# Reshaping a minibinder for a bacterial ATPase domain protein

The target is a bacterial histidine kinase/HSP90-like ATPase domain-containing protein, possibly just one domain of it.

Target sequence: MINLYNYKNDLDSDGIILSLSGPMSHEMVESIGRAIRFKIGEDGDKSIALKVFSIFVEQVENVINYSVERIPPESSMSFGIIVIGKKDGSFFISGGNKIETIKQEKLEYYLNKLALMDKDELKIYYKERRRADREGDSKGAGIGFIEMARKSSQPLEFSFQKIDDKHSFFTIKITI

Starting minibinder, 80 residues: MSEEETRIIIIEEGNIEVEVEVPLSLTDKQVANIVSHLRALAPLLQGFSDEEIKRIIEEFAENYLQRRYPGVRVRVRVRR

The target site is helical. Its hydrophobic residues V29, I36, L50, F53 and V57 are bordered by charged ones, including E30, R34, R37, E58, E61 and R130. The binder meets it with two helices and their connecting loop.

All structures and binding outcomes here are computational predictions, and none has been measured. Each variant is built from and compared with the reference, the best design so far.

## R67N

This swap is predicted to diminish binding. On binder helix 2, R67 forms a salt bridge with target E58 and lies against target R130 and I143. Asparagine offers only a hydrogen bond to R130, probably too little compensation.

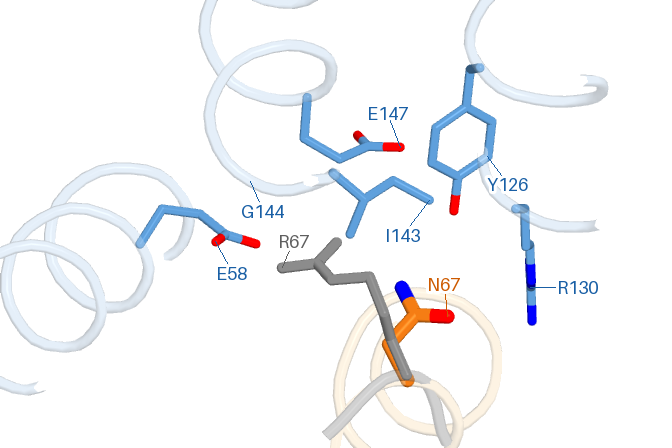
R67N, with the old side chain gray, the new one orange, and target residues including E58, R130 and I143 blue. The close-ups each come from a single predicted structure, whose polar contacts are dashed; the text counts only contacts that most of the models share.

## Y64F

The variant is predicted to bind better and becomes the reference. This helix 2 ring stays against target V57 and E58 but gives up a hydrogen bond to target E61. A partly buried hydroxyl must shed water, and this bond may not repay that cost.

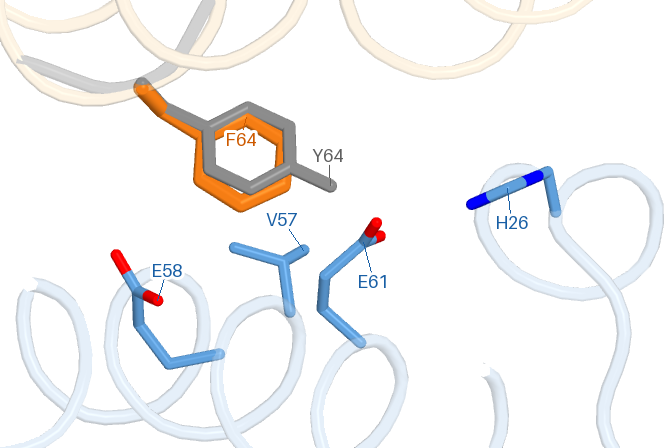
Y64F beside target V57, E58 and E61.

## P43I

Predicted binding is about the same, so proline stays. Either residue, late in helix 1, touches target R34 and makes a backbone hydrogen bond with target R37. Gains and losses elsewhere may cancel.

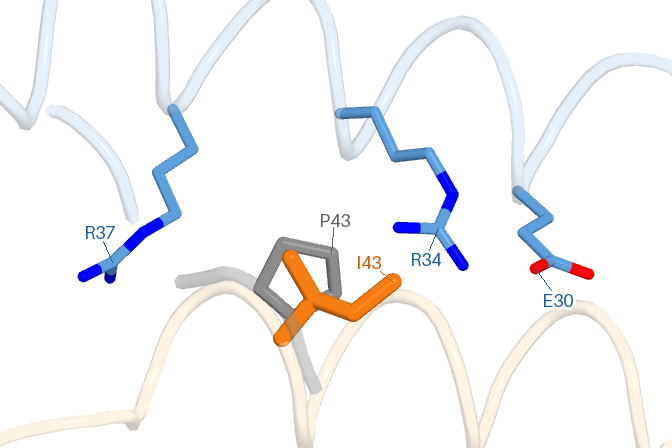
P43I near target R34 and R37.

## S36D

Aspartate here is predicted to destabilize the complex. Binder S36, on helix 1, only grazes target H26 and E30. The swap puts a negative charge beside E30, making repulsion the likely cause.

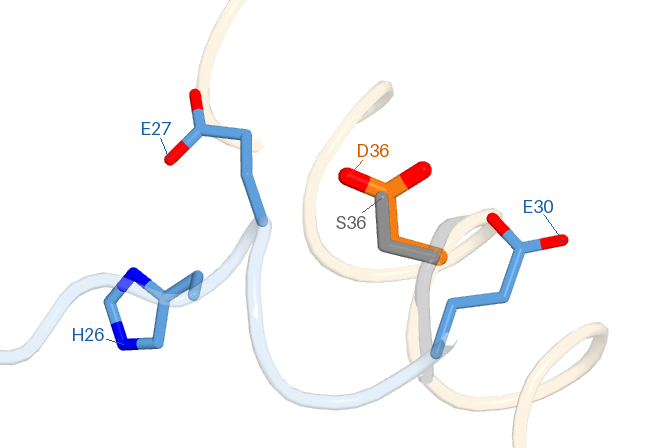
S36D with target H26, E27 and E30.

## S36K/A40M/F48Y

This variant is predicted to bind far worse. It cannot be placed reliably on the target, so its contacts are unknown. Binder A40, on helix 1, normally nestles against target V29, E30 and F53. Methionine may overfill that space, though no swap is isolated here.

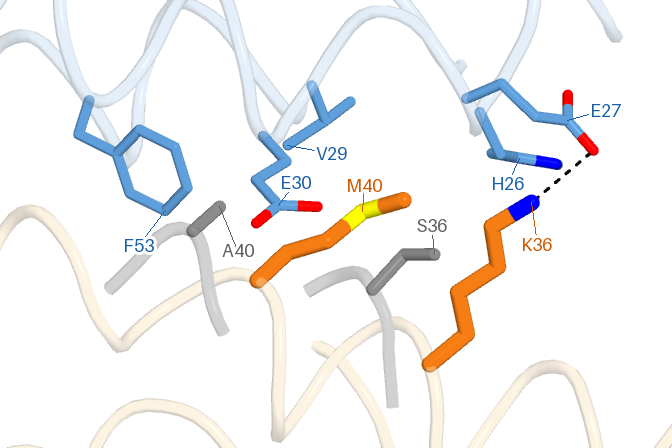
A40M and S36K near target H26, V29, E30 and F53.

## F48L/I56V/F64L

Together these swaps are predicted to diminish binding greatly. In the binder loop, L48 scarcely reaches target K46 and L50, which phenylalanine covers. On helix 2, V56 and L64 keep their partners, but binder H37 loses target V57. Shrinking three hydrophobic side chains plausibly loosens the fit.

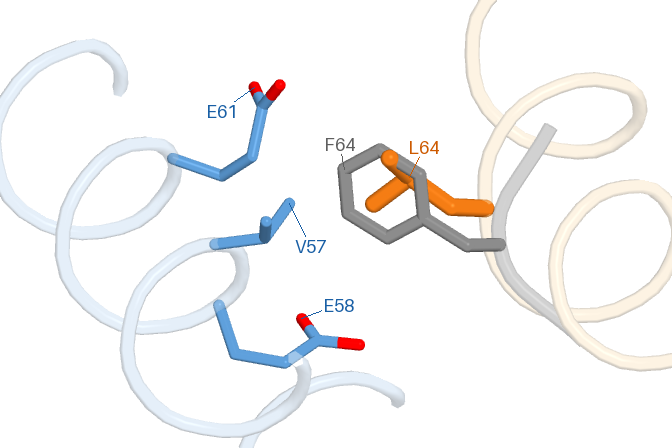
F64L beside target V57, E58 and E61.

## R39K/L41M/P43I

Predicted binding holds level, and the reference stands. On helix 1, K39 and M41 preserve contacts with target E30 and F53 respectively, while I43 adds packing against target R37. Binder E13 gains a salt bridge to target R34, but losses, including binder F60's contact with target F53, may offset the gains.

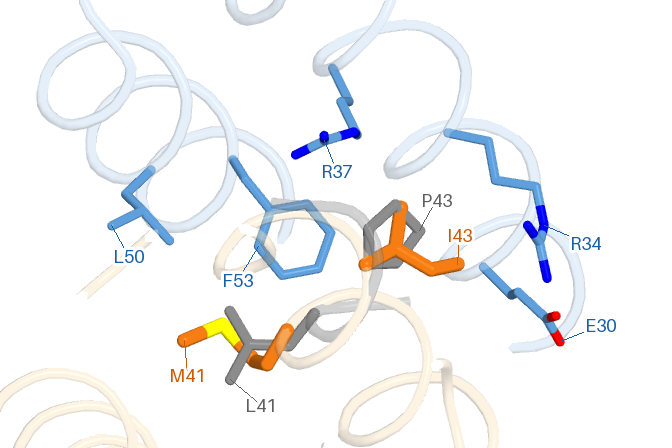
P43I and L41M with target R34, R37 and F53.

## A40Q/F60D/R67Q

The combination is predicted to destabilize the complex severely, and no dependable bound arrangement emerges. It enlarges binder A40, puts a charge where F60 meets target F53, and removes the charge that pairs with target E58. Any of these could contribute.

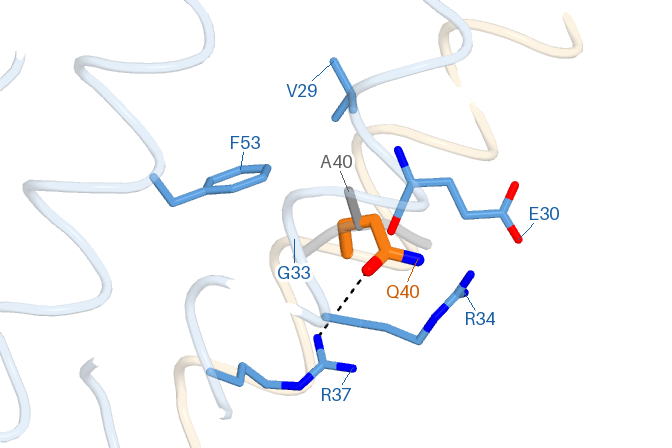
A40Q among target V29, E30, G33 and F53.

## N63D

Binding is predicted to be essentially unchanged, so asparagine remains. On helix 2, aspartate keeps the hydrogen bond to target Y126 and adds a salt bridge to target R130. It also sits near the negative target E147, which may cancel the benefit.

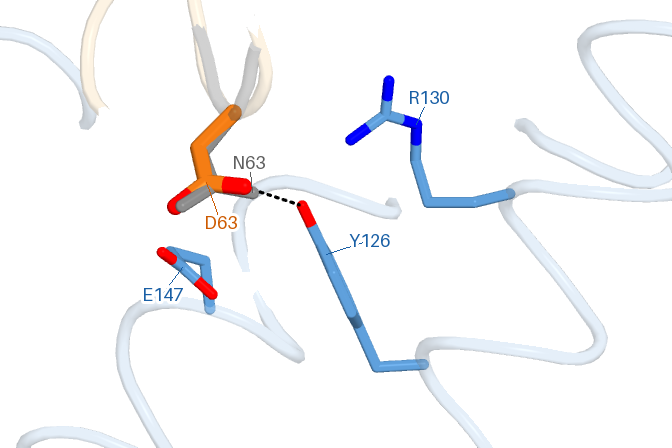
N63D near target Y126, R130 and E147.

## F48L

With this swap alone, the design is predicted to bind worse. Leucine retains the loop's contact with target K46 but loses target L50, suggesting that spanning both takes the larger ring.

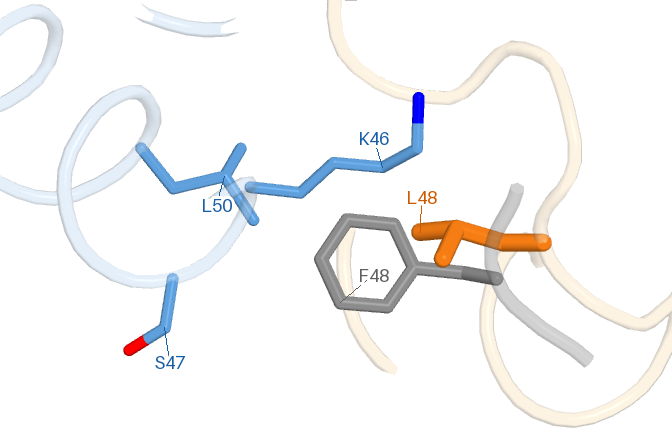
F48L beside target K46, S47 and L50.

## Q46P

The predicted effect is neutral, and the swap is not kept. In the binder loop, Q46 lies against target R37 and hydrogen-bonds to it, whereas proline hardly reaches it. That interaction appears dispensable.

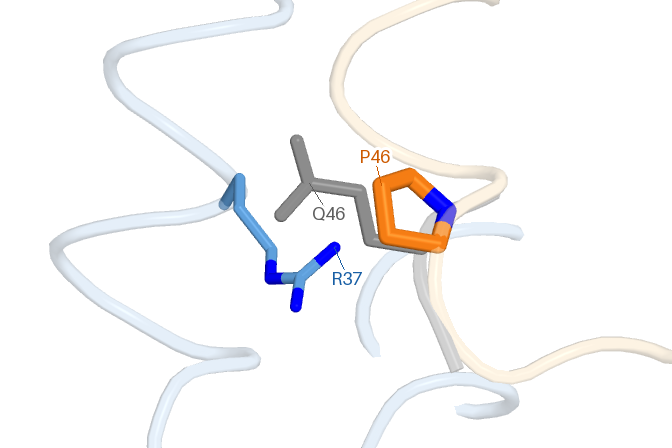
Q46P next to target R37.

## F60W

Tryptophan is predicted to diminish binding. On helix 2, F60 rests against target F53, but W60 loses that contact and merely brushes target S54. Binder L44 also loses target I36. The larger ring probably cannot settle into the same space.

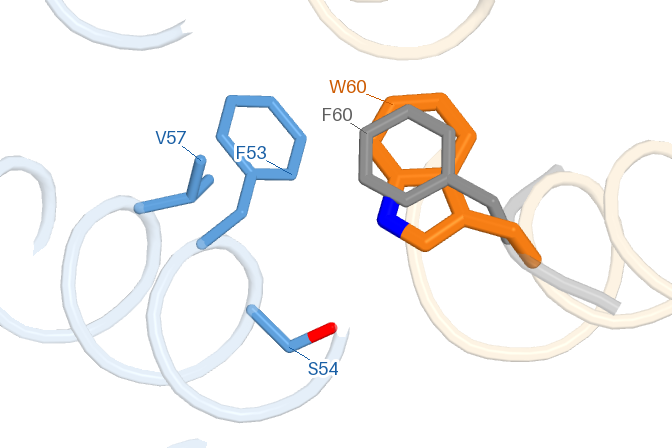
F60W with target F53, S54 and V57.

## A40L

This variant is predicted to bind far worse. Alanine's contacts with target V29, E30 and F53 give way to a complex that cannot be modelled with confidence. The single swap suggests there is little room at binder position 40, which also fits the combinations containing methionine or glutamine there.

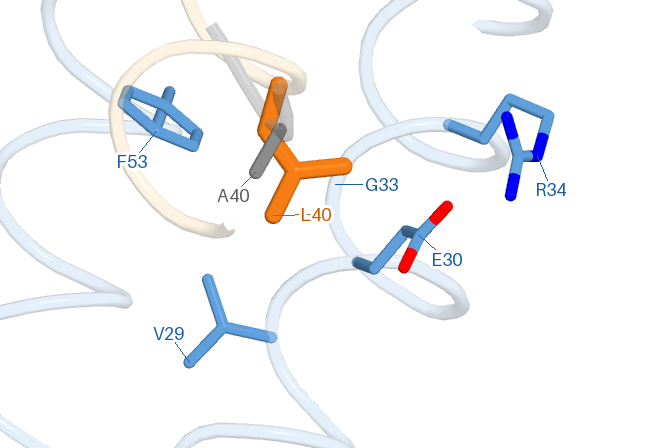
A40L among target V29, E30, G33 and F53.

## R68N

The swap is predicted to boost binding and joins Y64F in the reference. On helix 2, R68 forms a salt bridge with target E61, while asparagine simply touches it. The contacts do not explain the improvement.

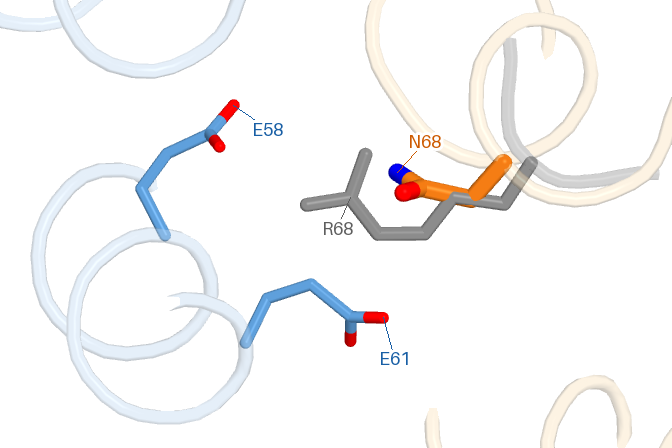
R68N near target E58 and E61.

## L41V

Valine is predicted to destabilize the complex. It still touches target F53 from helix 1, but binder L44 loses target I36, and binder E13 approaches the like-charged target E30. A shorter, β-branched residue, less suited to helices, may disturb the surrounding fit.

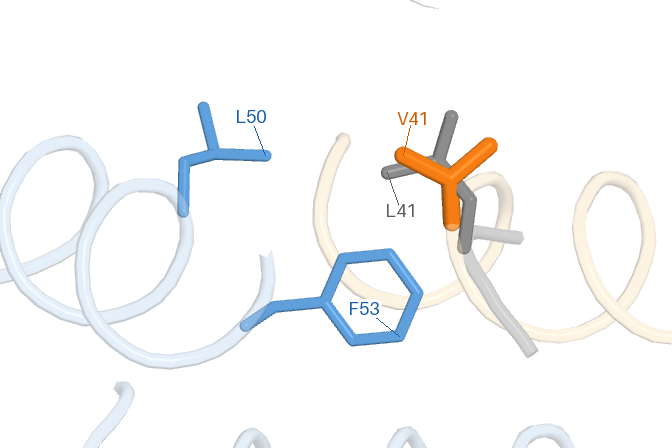
L41V beside target L50 and F53.

## I34V/P43I/L45A

These helix 1 swaps are predicted to stabilize the complex, and all three enter the reference. Binder position 34 has no consistent target contact before or after, and A45 gives up a marginal one with target L50. I43 lies against target R34 and R37, where proline meets only R34.

Elsewhere, binder S36 gains a hydrogen bond to the backbone of target E30, and binder F60 reaches target V57. P43I alone is neutral in an earlier reference, so credit belongs to the combination.

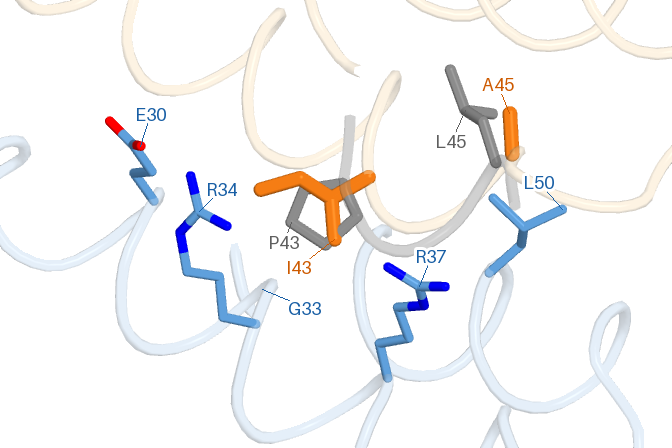
P43I and L45A with target R34, R37 and L50.

## L41M

Predicted binding stays about the same, and leucine is retained. Both side chains touch target F53. Unlike valine, methionine may have the reach and helix preference to stand in for leucine.

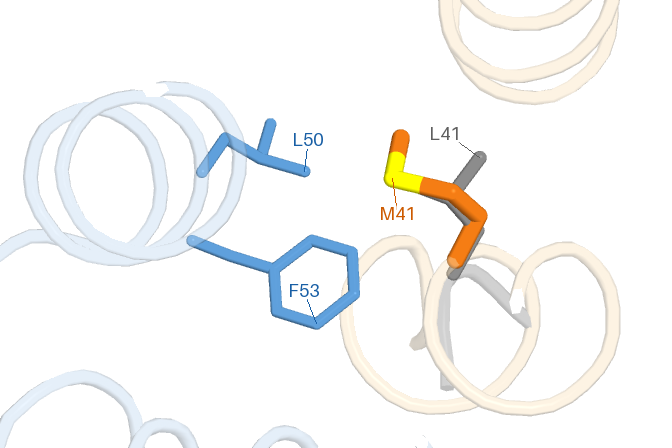
L41M beside target L50 and F53.

## L44F

Phenylalanine is predicted to diminish binding sharply. On helix 1, L44 contacts target I36, R37 and F53, and the ring adds target G33, A49 and L50. However, binder S36 loses its hydrogen bond and binder H37 loses target V57. The bulk may wedge the helix out of position, so touching more residues need not mean a better fit.

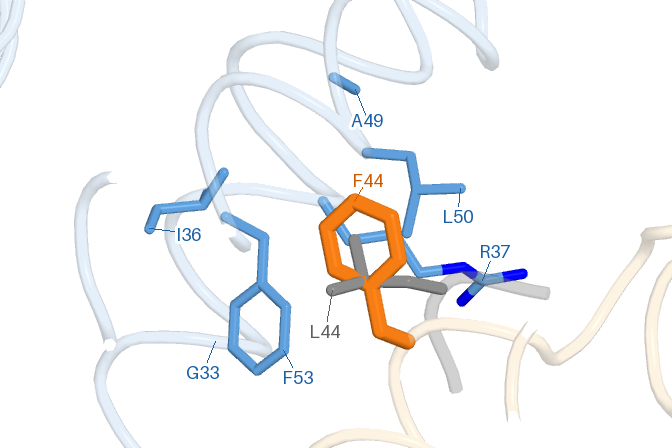
L44F among target G33, I36, R37, A49, L50 and F53.

## The final design: I34V/P43I/L45A/Y64F/R68N

The best design is predicted to bind far better than the start, and its interface is modelled with confidence.

Final sequence: MSEEETRIIIIEEGNIEVEVEVPLSLTDKQVANVVSHLRALAILAQGFSDEEIKRIIEEFAENFLQRNYPGVRVRVRVRR

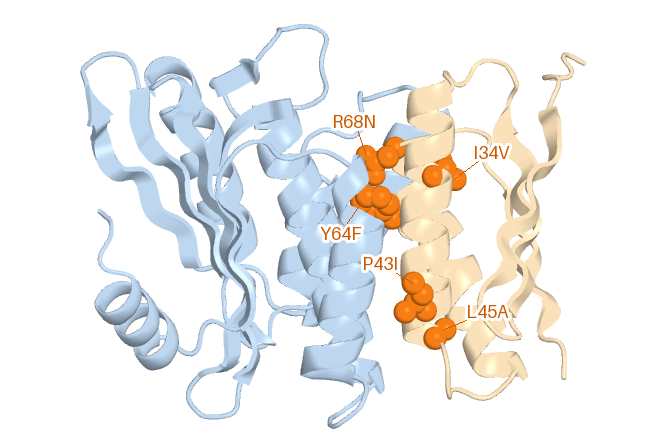
The final complex, with the target pale blue, the binder pale orange and side chains changed from the start as orange spheres.

## What this target wants from a binder

The predictions favor closely sized hydrophobic side chains around target F53. On binder helix 1, that means alanine at 40, leucine or methionine at 41, and leucine at 44, with V34, I43 and A45 favored as a set. Phenylalanine suits binder position 48 against target K46 and L50, position 60 against target F53 and V57, and position 64 against target V57 and E58.

At the polar rim, they favor binder R67 paired with target E58, serine over aspartate at 36, and asparagine over arginine at 68. Binder positions 46 and 63 tolerate the swaps tried.

They argue against extra bulk at binder positions 40, 44 and 60, smaller side chains at 41 and 48, and negative charge beside target E30.